Engineer: The target is a flavoprotein domain-containing protein from leotiomyceta.

Target sequence: MLQIIHTEHDSPRTPLCESPFTASSHSTDNKSHLLLAASGSVATIKIPSIAQSLSHHPRLSILIILTKSASNFLGGQSPEQPHYSSLLQIPNVDGVFLDEEEWVHPWKRGNSILHIELRRWADILVVAPLSANTLAKVTGGFSDNLLTSVVRAWDTTGLVEGSNEGRRKRKRILVAPAMNTAMWRHPITKRQVRVLEEEWGIKEGDEQGEGWFEVLRPMEKELACGDVGDGAMKDWKEIVKVIEARLEL

Starting minibinder sequence: GKKEKELRQAILAPLLQILFALGRSISKIIGIYDKIAKKTGSKKAKKIVAFLEKLDAKVKAKRRATFAAYQ

The two are predicted to dock like this:
Amino acid sequence: MLQIIHTEHDSPRTPLCESPFTASSHSTDNKSHLLLAASGSVATIKIPSIAQSLSHHPRLSILIILTKSASNFLGGQSPEQPHYSSLLQIPNVDGVFLDEEEWVHPWKRGNSILHIELRRWADILVVAPLSANTLAKVTGGFSDNLLTSVVRAWDTTGLVEGSNEGRRKRKRILVAPAMNTAMWRHPITKRQVRVLEEEWGIKEGDEQGEGWFEVLRPMEKELACGDVGDGAMKDWKEIVKVIEARLEL
Amino acid sequence: GKKEKELRQAILAPLLQILFALGRSISKIIGIYDKIAKKTGSKKAKKIVAFLEKLDAKVKAKRRATFAAYQ
Repeated sequence: MLQIIHTEHDSPRTPLCESPFTASSHSTDNKSHLLLAASGSVATIKIPSIAQSLSHHPRLSILIILTKSASNFLGGQSPEQPHYSSLLQIPNVDGVFLDEEEWVHPWKRGNSILHIELRRWADILVVAPLSANTLAKVTGGFSDNLLTSVVRAWDTTGLVEGSNEGRRKRKRILVAPAMNTAMWRHPITKRQVRVLEEEWGIKEGDEQGEGWFEVLRPMEKELACGDVGDGAMKDWKEIVKVIEARLEL
Repeated sequence: GKKEKELRQAILAPLLQILFALGRSISKIIGIYDKIAKKTGSKKAKKIVAFLEKLDAKVKAKRRATFAAYQ
């Protein structure tokens, strides 16, 4: 057996990803590595569109993280909400990681740690949607799930190993907040977004800047509508364009 | 039934992991020859990359079909 079945405890899990996953086994594939994540917002339904729109790039590999809340929006309940397992039908999607994947097996000294391996593998992390709850966790330093653990362990200086190109280059975290208008305009949201944009944010034109976050703000038109189905997230097509630009695709 | 599904999944789960690993191996080899082709301009290396890209597509198609049967 190739570590596919964790027979020690319970029923077989769906094999949505390579197990065990290590960054080093992918370090020589000469590809751009996109870690695409969704947190709990209705805008999660755009993840299939984002990944499909990127599927024509032959030098791109996509791994997808879904928080538990995000996975509920991709349960197969409608044509626009396909089951998240169908993401593996998209050509460049090489794995889907659910929230509980990190601790499927009890950790032993000498085993890899999934959020460390995903951080090392990624050239860029894109969180689309970034829910209000996940924004709070990120800015507060909480790491109680796979996604927030990747963020908490992120290489903020460019001096930590993990680049698959061998460069000591600071990797970006792109986030696209998605929440209703009342949440977006709440004073706590303004404070938390300011942390990402000002304290941790990349400044355009600052070659020596220390930031690693880039915030893709919600569309103002959608915020005016209040209860937009996408949770007022930036147009997913524009998010794709930014991904392509940052990865030089 | 439930037992038939569980048996099918037990049989197909290792095959899916093999297909993940094979895809990883092919991608690694493509990376090697792609670097050679770009560094040297070798037409032979470019042809090897094109062949391996077709093989990679077939492995991924088999992975998708195996996953559909797994469900």

Analyst: All structures and binding outcomes here are computed predictions, with no laboratory measurement behind them.

Engineer: What happens with Arg64 to Leu, in the binder's second helix?

Analyst: The mutant ranks worse than the starting design, our baseline. Arg64 rests against target Leu88 and Gln89, and with leucine the binder has no reliable placement. Leucine may lack the reach to cover that patch.

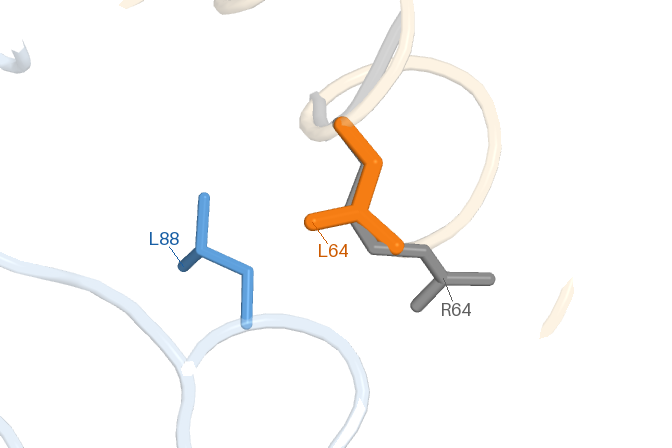
Binder Arg64 to Leu near target Leu88, with the old side chain gray, the new one orange and target residues blue. Dashes in these pictures mark polar contacts in a single prediction; only those that persist from model to model count as bonds in the text.

Engineer: And Ala13 to Leu, in the first helix?

Analyst: That ranks worse. Ala13 only grazes target Ile4 and Pro15, and the mutant's position is uncertain. There may be too little room for leucine, though the contacts don't establish that.

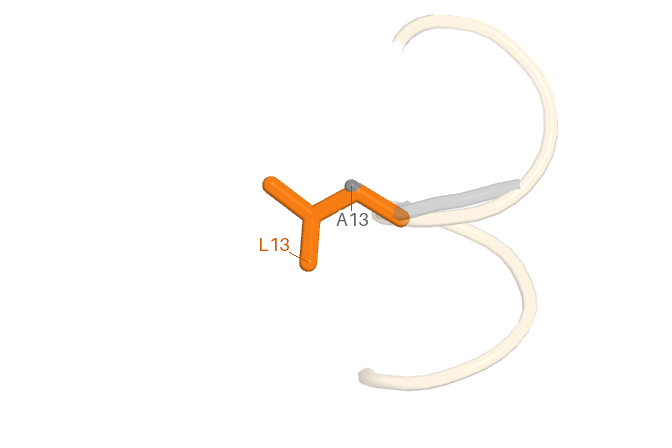
Binder Ala13 to Leu, with no target residue near enough to draw.

Engineer: How about Arg63 to Met, in the second helix?

Analyst: It ranks worse than the baseline. Arg63 hydrogen-bonds to the backbone of target Val93 and forms a salt bridge with target Asp94. Methionine has neither the charge nor a side-chain hydrogen-bond donor, which may be why no convincing complex emerges.

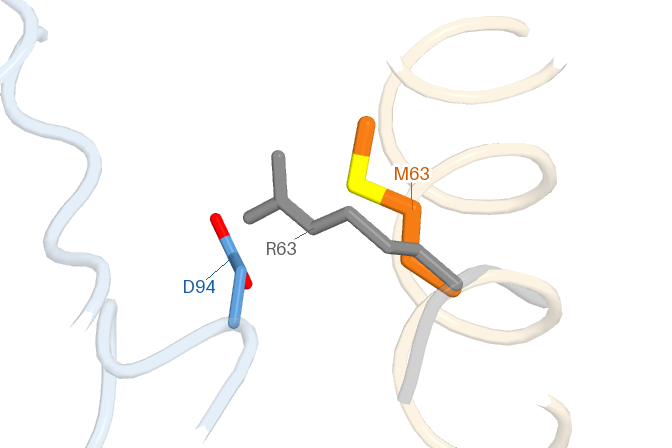
Binder Arg63 to Met, with target Asp94.

Engineer: What about Gly31 to Ile together with Arg64 to Trp?

Analyst: The pair ranks worse. Gly31, in the first helix, brushes the target loop at Thr28, Asp29 and Asn30, while Arg64 lies against target Leu88 and Gln89. The mutant cannot be placed reliably, and added bulk at either site could be responsible.

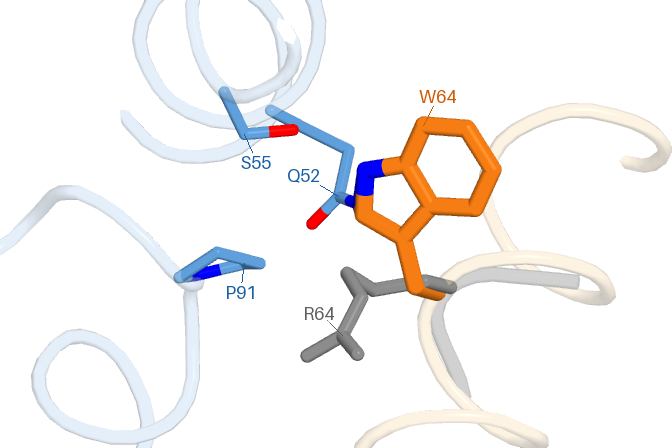
Binder Arg64 to Trp, with target Gln52, Ser55 and Pro91.

Engineer: And Arg24 to Tyr with Arg63 to Trp?

Analyst: This mutant also ranks worse. Arg24, in the first helix, contacts target Glu18, Ser25 and His26 and pairs its charge with Glu18, as Arg63 does with target Asp94. Neutral aromatics cannot keep those salt bridges, a plausible reason for the uncertain docking, but neither mutation is isolated.

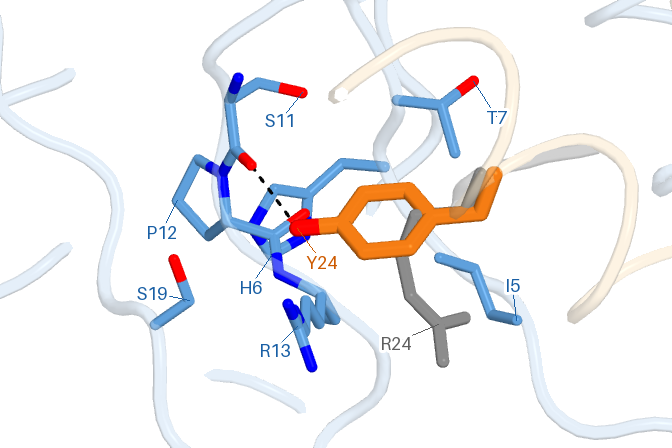
Binder Arg24 to Tyr, with target residues including His6, Arg13 and Ser19.

Engineer: What does Gln17 to Phe do in the first helix?

Analyst: It ranks worse. Gln17 hydrogen-bonds to the target backbone at Cys17 and Ser19, and the mutant has no dependable pose. Exposed loop backbone probably needs a polar partner here, which a phenyl ring cannot be.

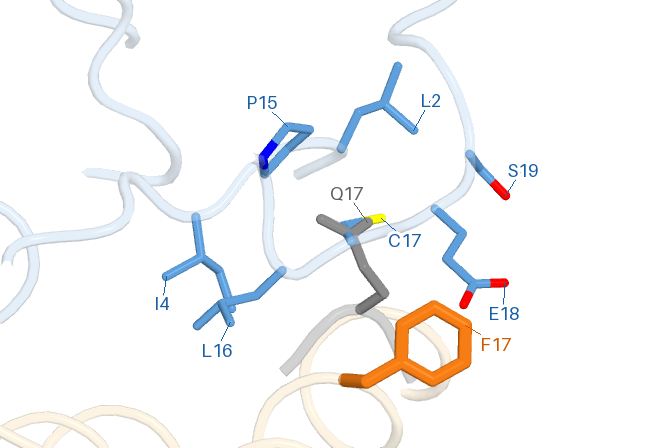
Binder Gln17 to Phe, with target Leu2, Ile4 and Pro15 through Ser19.

Engineer: How do Glu6 to Lys and Asp34 to Glu fare, both in the first helix?

Analyst: Together they rank worse, with the placement unresolved. Glu6 has no lasting target contact, whereas Asp34 hydrogen-bonds to target Asn30 and forms a salt bridge with target Arg59. Glutamate keeps the charge, so its extra length may be the problem, though the pair cannot prove it.

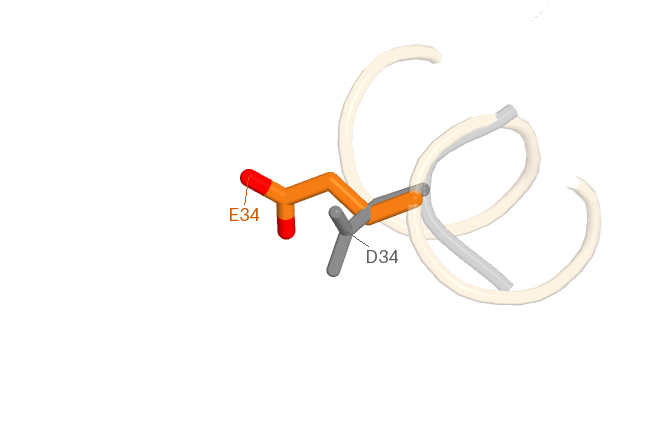
Binder Asp34 to Glu, with no target residue within drawing range.

Engineer: What about Tyr70 to Phe, near the end of the second helix?

Analyst: Phenylalanine ranks worse. Tyr70 lies against target Thr14 and Pro15 and hydrogen-bonds to the backbone of target Arg13. Removing just the hydroxyl leaves the pose in doubt, suggesting that this bond helps seat the ring.

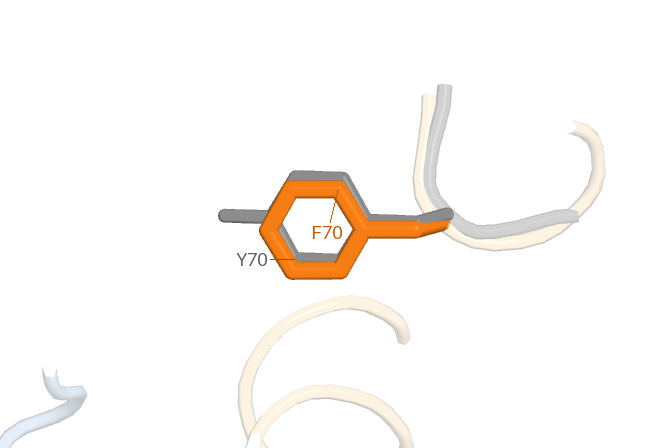
Binder Tyr70 to Phe, with no target residue close enough to show.

Engineer: And Ile30 to Arg, in the first helix?

Analyst: This ranks far better and becomes the baseline. Ile30 hardly reaches target Arg59, and Arg30 puts a like charge beside it, which should repel. Binder Glu53 and Arg63 also lose their salt bridges to target Arg59 and Asp94, and binder Phe67 leaves target Leu88. The contacts don't explain the gain.

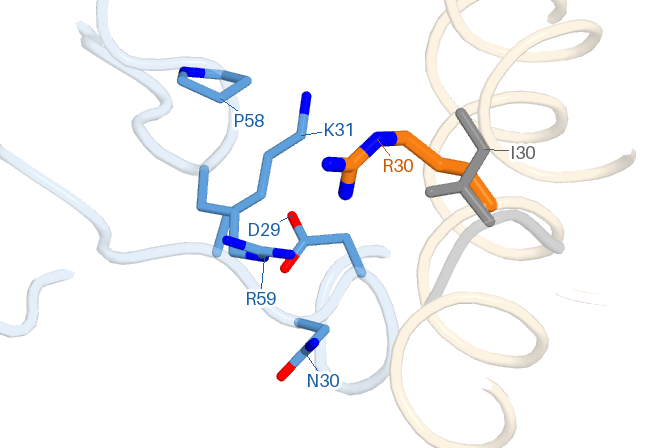
Binder Ile30 to Arg, with target Asp29, Asn30, Lys31, Pro58 and Arg59.

Engineer: On that baseline, what does Arg63 to Ile do?

Analyst: It ranks far worse. Even without its salt bridge, Arg63 still hydrogen-bonds to the backbone of target Val93. Isoleucine, like methionine, gives no trustworthy pose, so a long hydrogen-bond donor seems important.

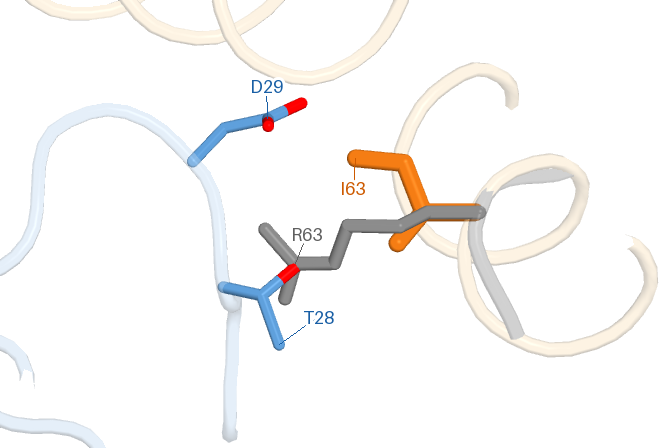
Binder Arg63 to Ile, with target Thr28 and Asp29.

Engineer: And Glu6 to Lys alone?

Analyst: The ranking is essentially unchanged, so Glu6 stays. Neither residue holds a steady contact with the target. That points to Asp34 to Glu as the likelier cause in the earlier pair, although the baseline differs.

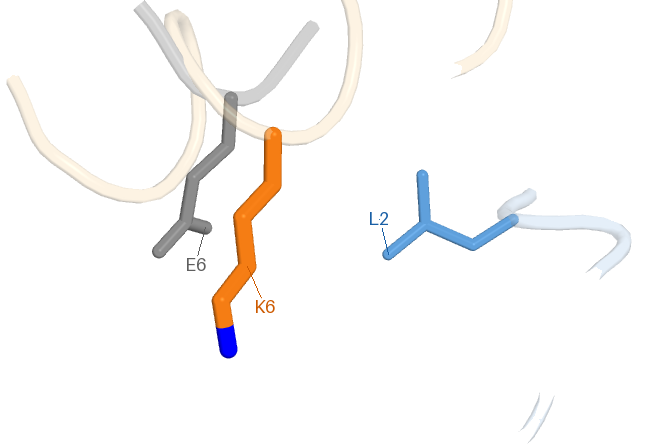
Binder Glu6 to Lys, with target Leu2.

Engineer: How does Arg64 to Ser compare?

Analyst: Serine ranks far worse. In this baseline Arg64 leans on target Gln89, and the mutant finds no clear placement. Serine is probably too small to supply that packing.

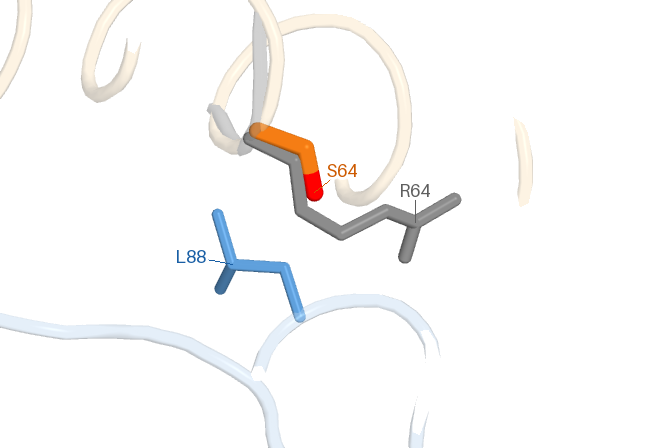
Binder Arg64 to Ser, with target Leu88.

Engineer: What about Arg24 to Gln?

Analyst: That ranks far worse too, and its docking is unreliable. Glutamine is polar, but shorter and neutral. The likely costs are the salt bridge to target Glu18 and the reach to target Ser25 and His26.

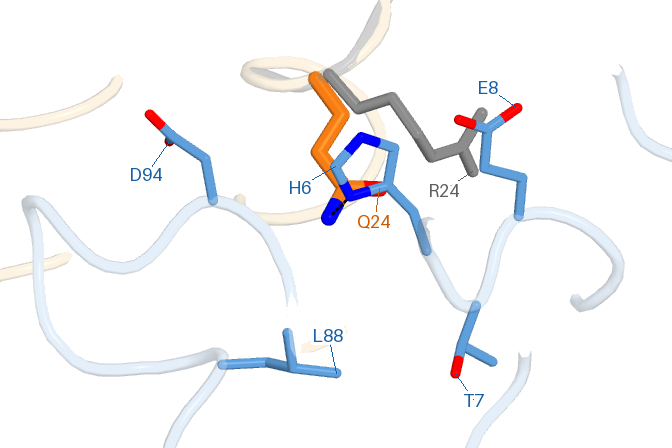
Binder Arg24 to Gln, with target His6, Thr7, Glu8, Leu88 and Asp94.

Engineer: And Asp34 to Leu?

Analyst: The mutant ranks far worse. Leucine trades the polar bonds to target Asn30 and Arg59 for packing against target Thr28, and the binder shifts. Binder Gln17 loses its backbone hydrogen bonds, although binder Arg63 regains target Asp94 and binder Phe67 regains target Leu88. Aspartate appears to hold the first helix in register.

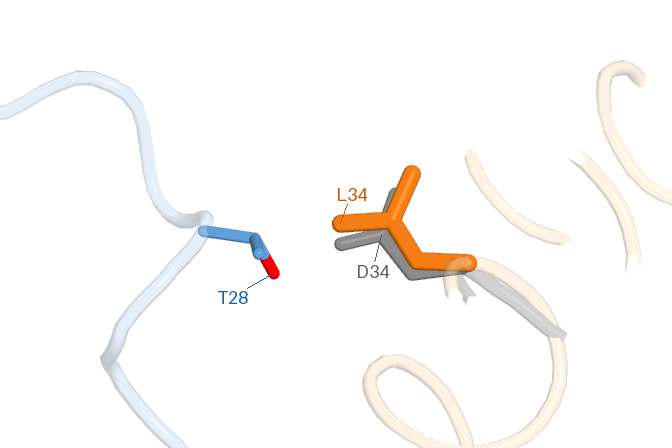
Binder Asp34 to Leu, with target Thr28.

Engineer: What happens with Leu16 to Ile plus Arg30 to Gly, both in the binder's first helix?

Analyst: They rank better, and both enter the baseline. Ile16 sits against target Pro15 as leucine does. Gly30 only skims target Arg59, removing a like charge, and binder Lys38 is also no longer close to that arginine. Binder Asp34 gains packing against it, and binder Phe67 against target Pro15, while binder Phe20 loses target Leu88. Less repulsion is a plausible reason, but neither mutation can take the credit alone.

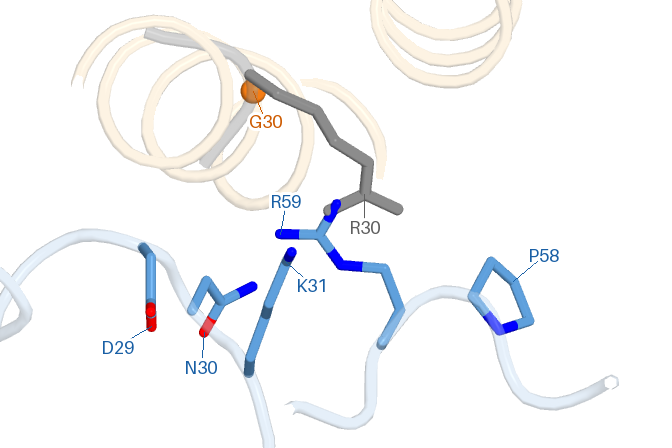
Binder Arg30 to Gly, with target Asp29, Asn30, Lys31, Pro58 and Arg59.

Engineer: How about Gly31 to Tyr with Lys35 to His, on the same helix?

Analyst: This combination ranks far worse. Gly31 lightly touches target Thr28, Asp29, Asn30 and Arg59, and Lys35 rests on target Asn30. Both mutants that enlarge binder position 31 lack a credible pose, suggesting crowding, but each carries a second mutation.

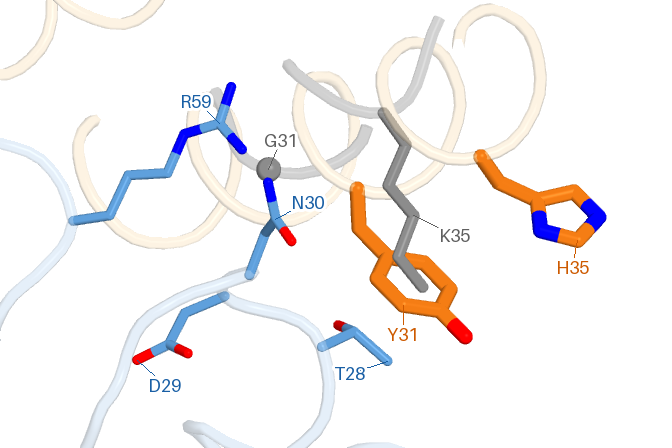
Binder Gly31 to Tyr and Lys35 to His, with target Thr28, Asp29, Asn30 and Arg59.

Engineer: And Asp56 to Glu, in the second helix?

Analyst: Glutamate ranks better and joins the baseline. Asp56 has no stable target partner, but Glu56 forms a salt bridge with target Lys31, presumably thanks to its extra methylene. The salt bridges from binder Glu53 and Arg63 return, and binder Arg64 adds a backbone hydrogen bond to target Gln89.

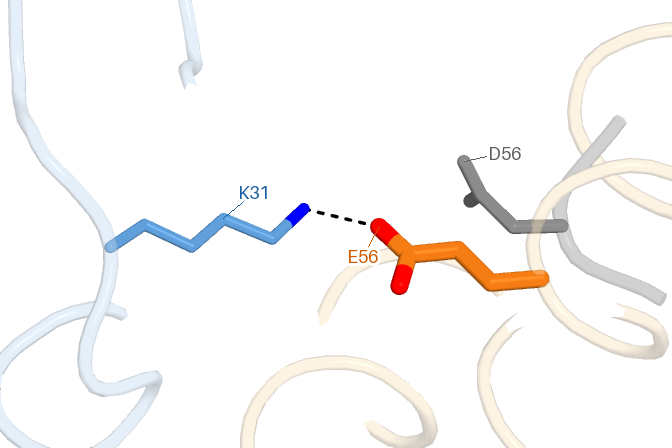
Binder Asp56 to Glu, with target Lys31.

Engineer: What about Lys28 to Ser, in the first helix, with Arg64 to Phe?

Analyst: They rank about level with the baseline, so neither is kept. Lys28 and Ser28 both just brush target Thr28 and Asp29, with serine also grazing target Ser25. Phe64 covers target Ser86, Leu88 and Gln89, so a ring may replace arginine's packing. However, binder Arg63 loses its bonds to target Val93 and Asp94, binder Phe67 loses target Leu88, and binder Glu56 nears the like charge of target Asp94. These effects may cancel.

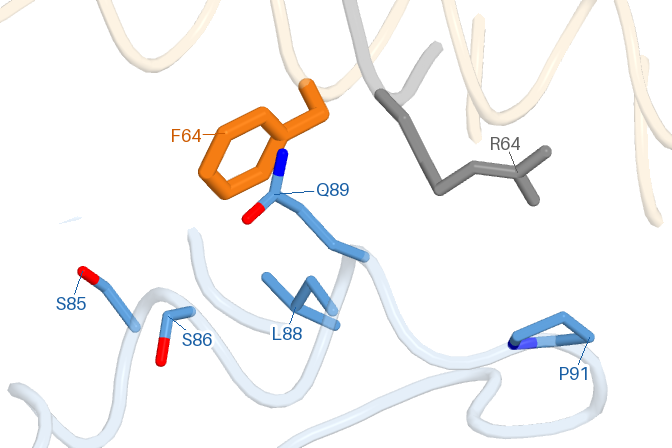
Binder Arg64 to Phe, with target Ser85, Ser86, Leu88, Gln89 and Pro91.

Engineer: Which design ranks best overall?

Analyst: The one carrying Leu16 to Ile, Ile30 to Gly and Asp56 to Glu. It ranks far better than the start, and its interface is predicted with confidence.

Final sequence: GKKEKELRQAILAPLIQILFALGRSISKIGGIYDKIAKKTGSKKAKKIVAFLEKLEAKVKAKRRATFAAYQ

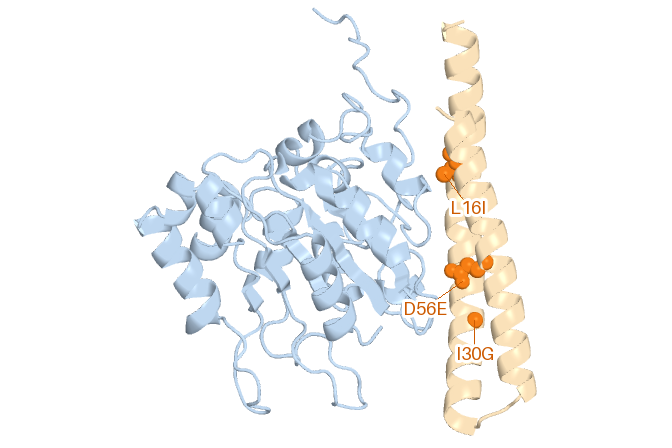
The whole final complex, with the target pale blue, the binder pale orange and side chains that differ from the start as orange spheres.

Engineer: What does this target want from a binder?

Analyst: The predictions favor complementary charges with the right reach: binder Arg24 for target Glu18, binder Asp34 for target Arg59, binder Glu56 for target Lys31, and binder Arg63 for target Asp94 and the Val93 backbone. They also favor binder Gln17 and Tyr70, whose polar groups bond to target loop backbone.

For packing, binder Ile16, Phe20 and Phe67 cover the target stretch from Thr14 to Glu18, though no mutant tests the phenylalanines. Binder position 64 seems to need enough surface for target Leu88 and Gln89. Arginine serves, and phenylalanine is tolerated in one pair, while the leucine, serine and paired tryptophan mutants rank worse.

The predictions argue against swapping the polar anchors for hydrophobic residues and, more tentatively, against bulk at binder position 31. At binder position 30, beside target Arg59, they disfavor isoleucine, and the top-ranked design has glycine.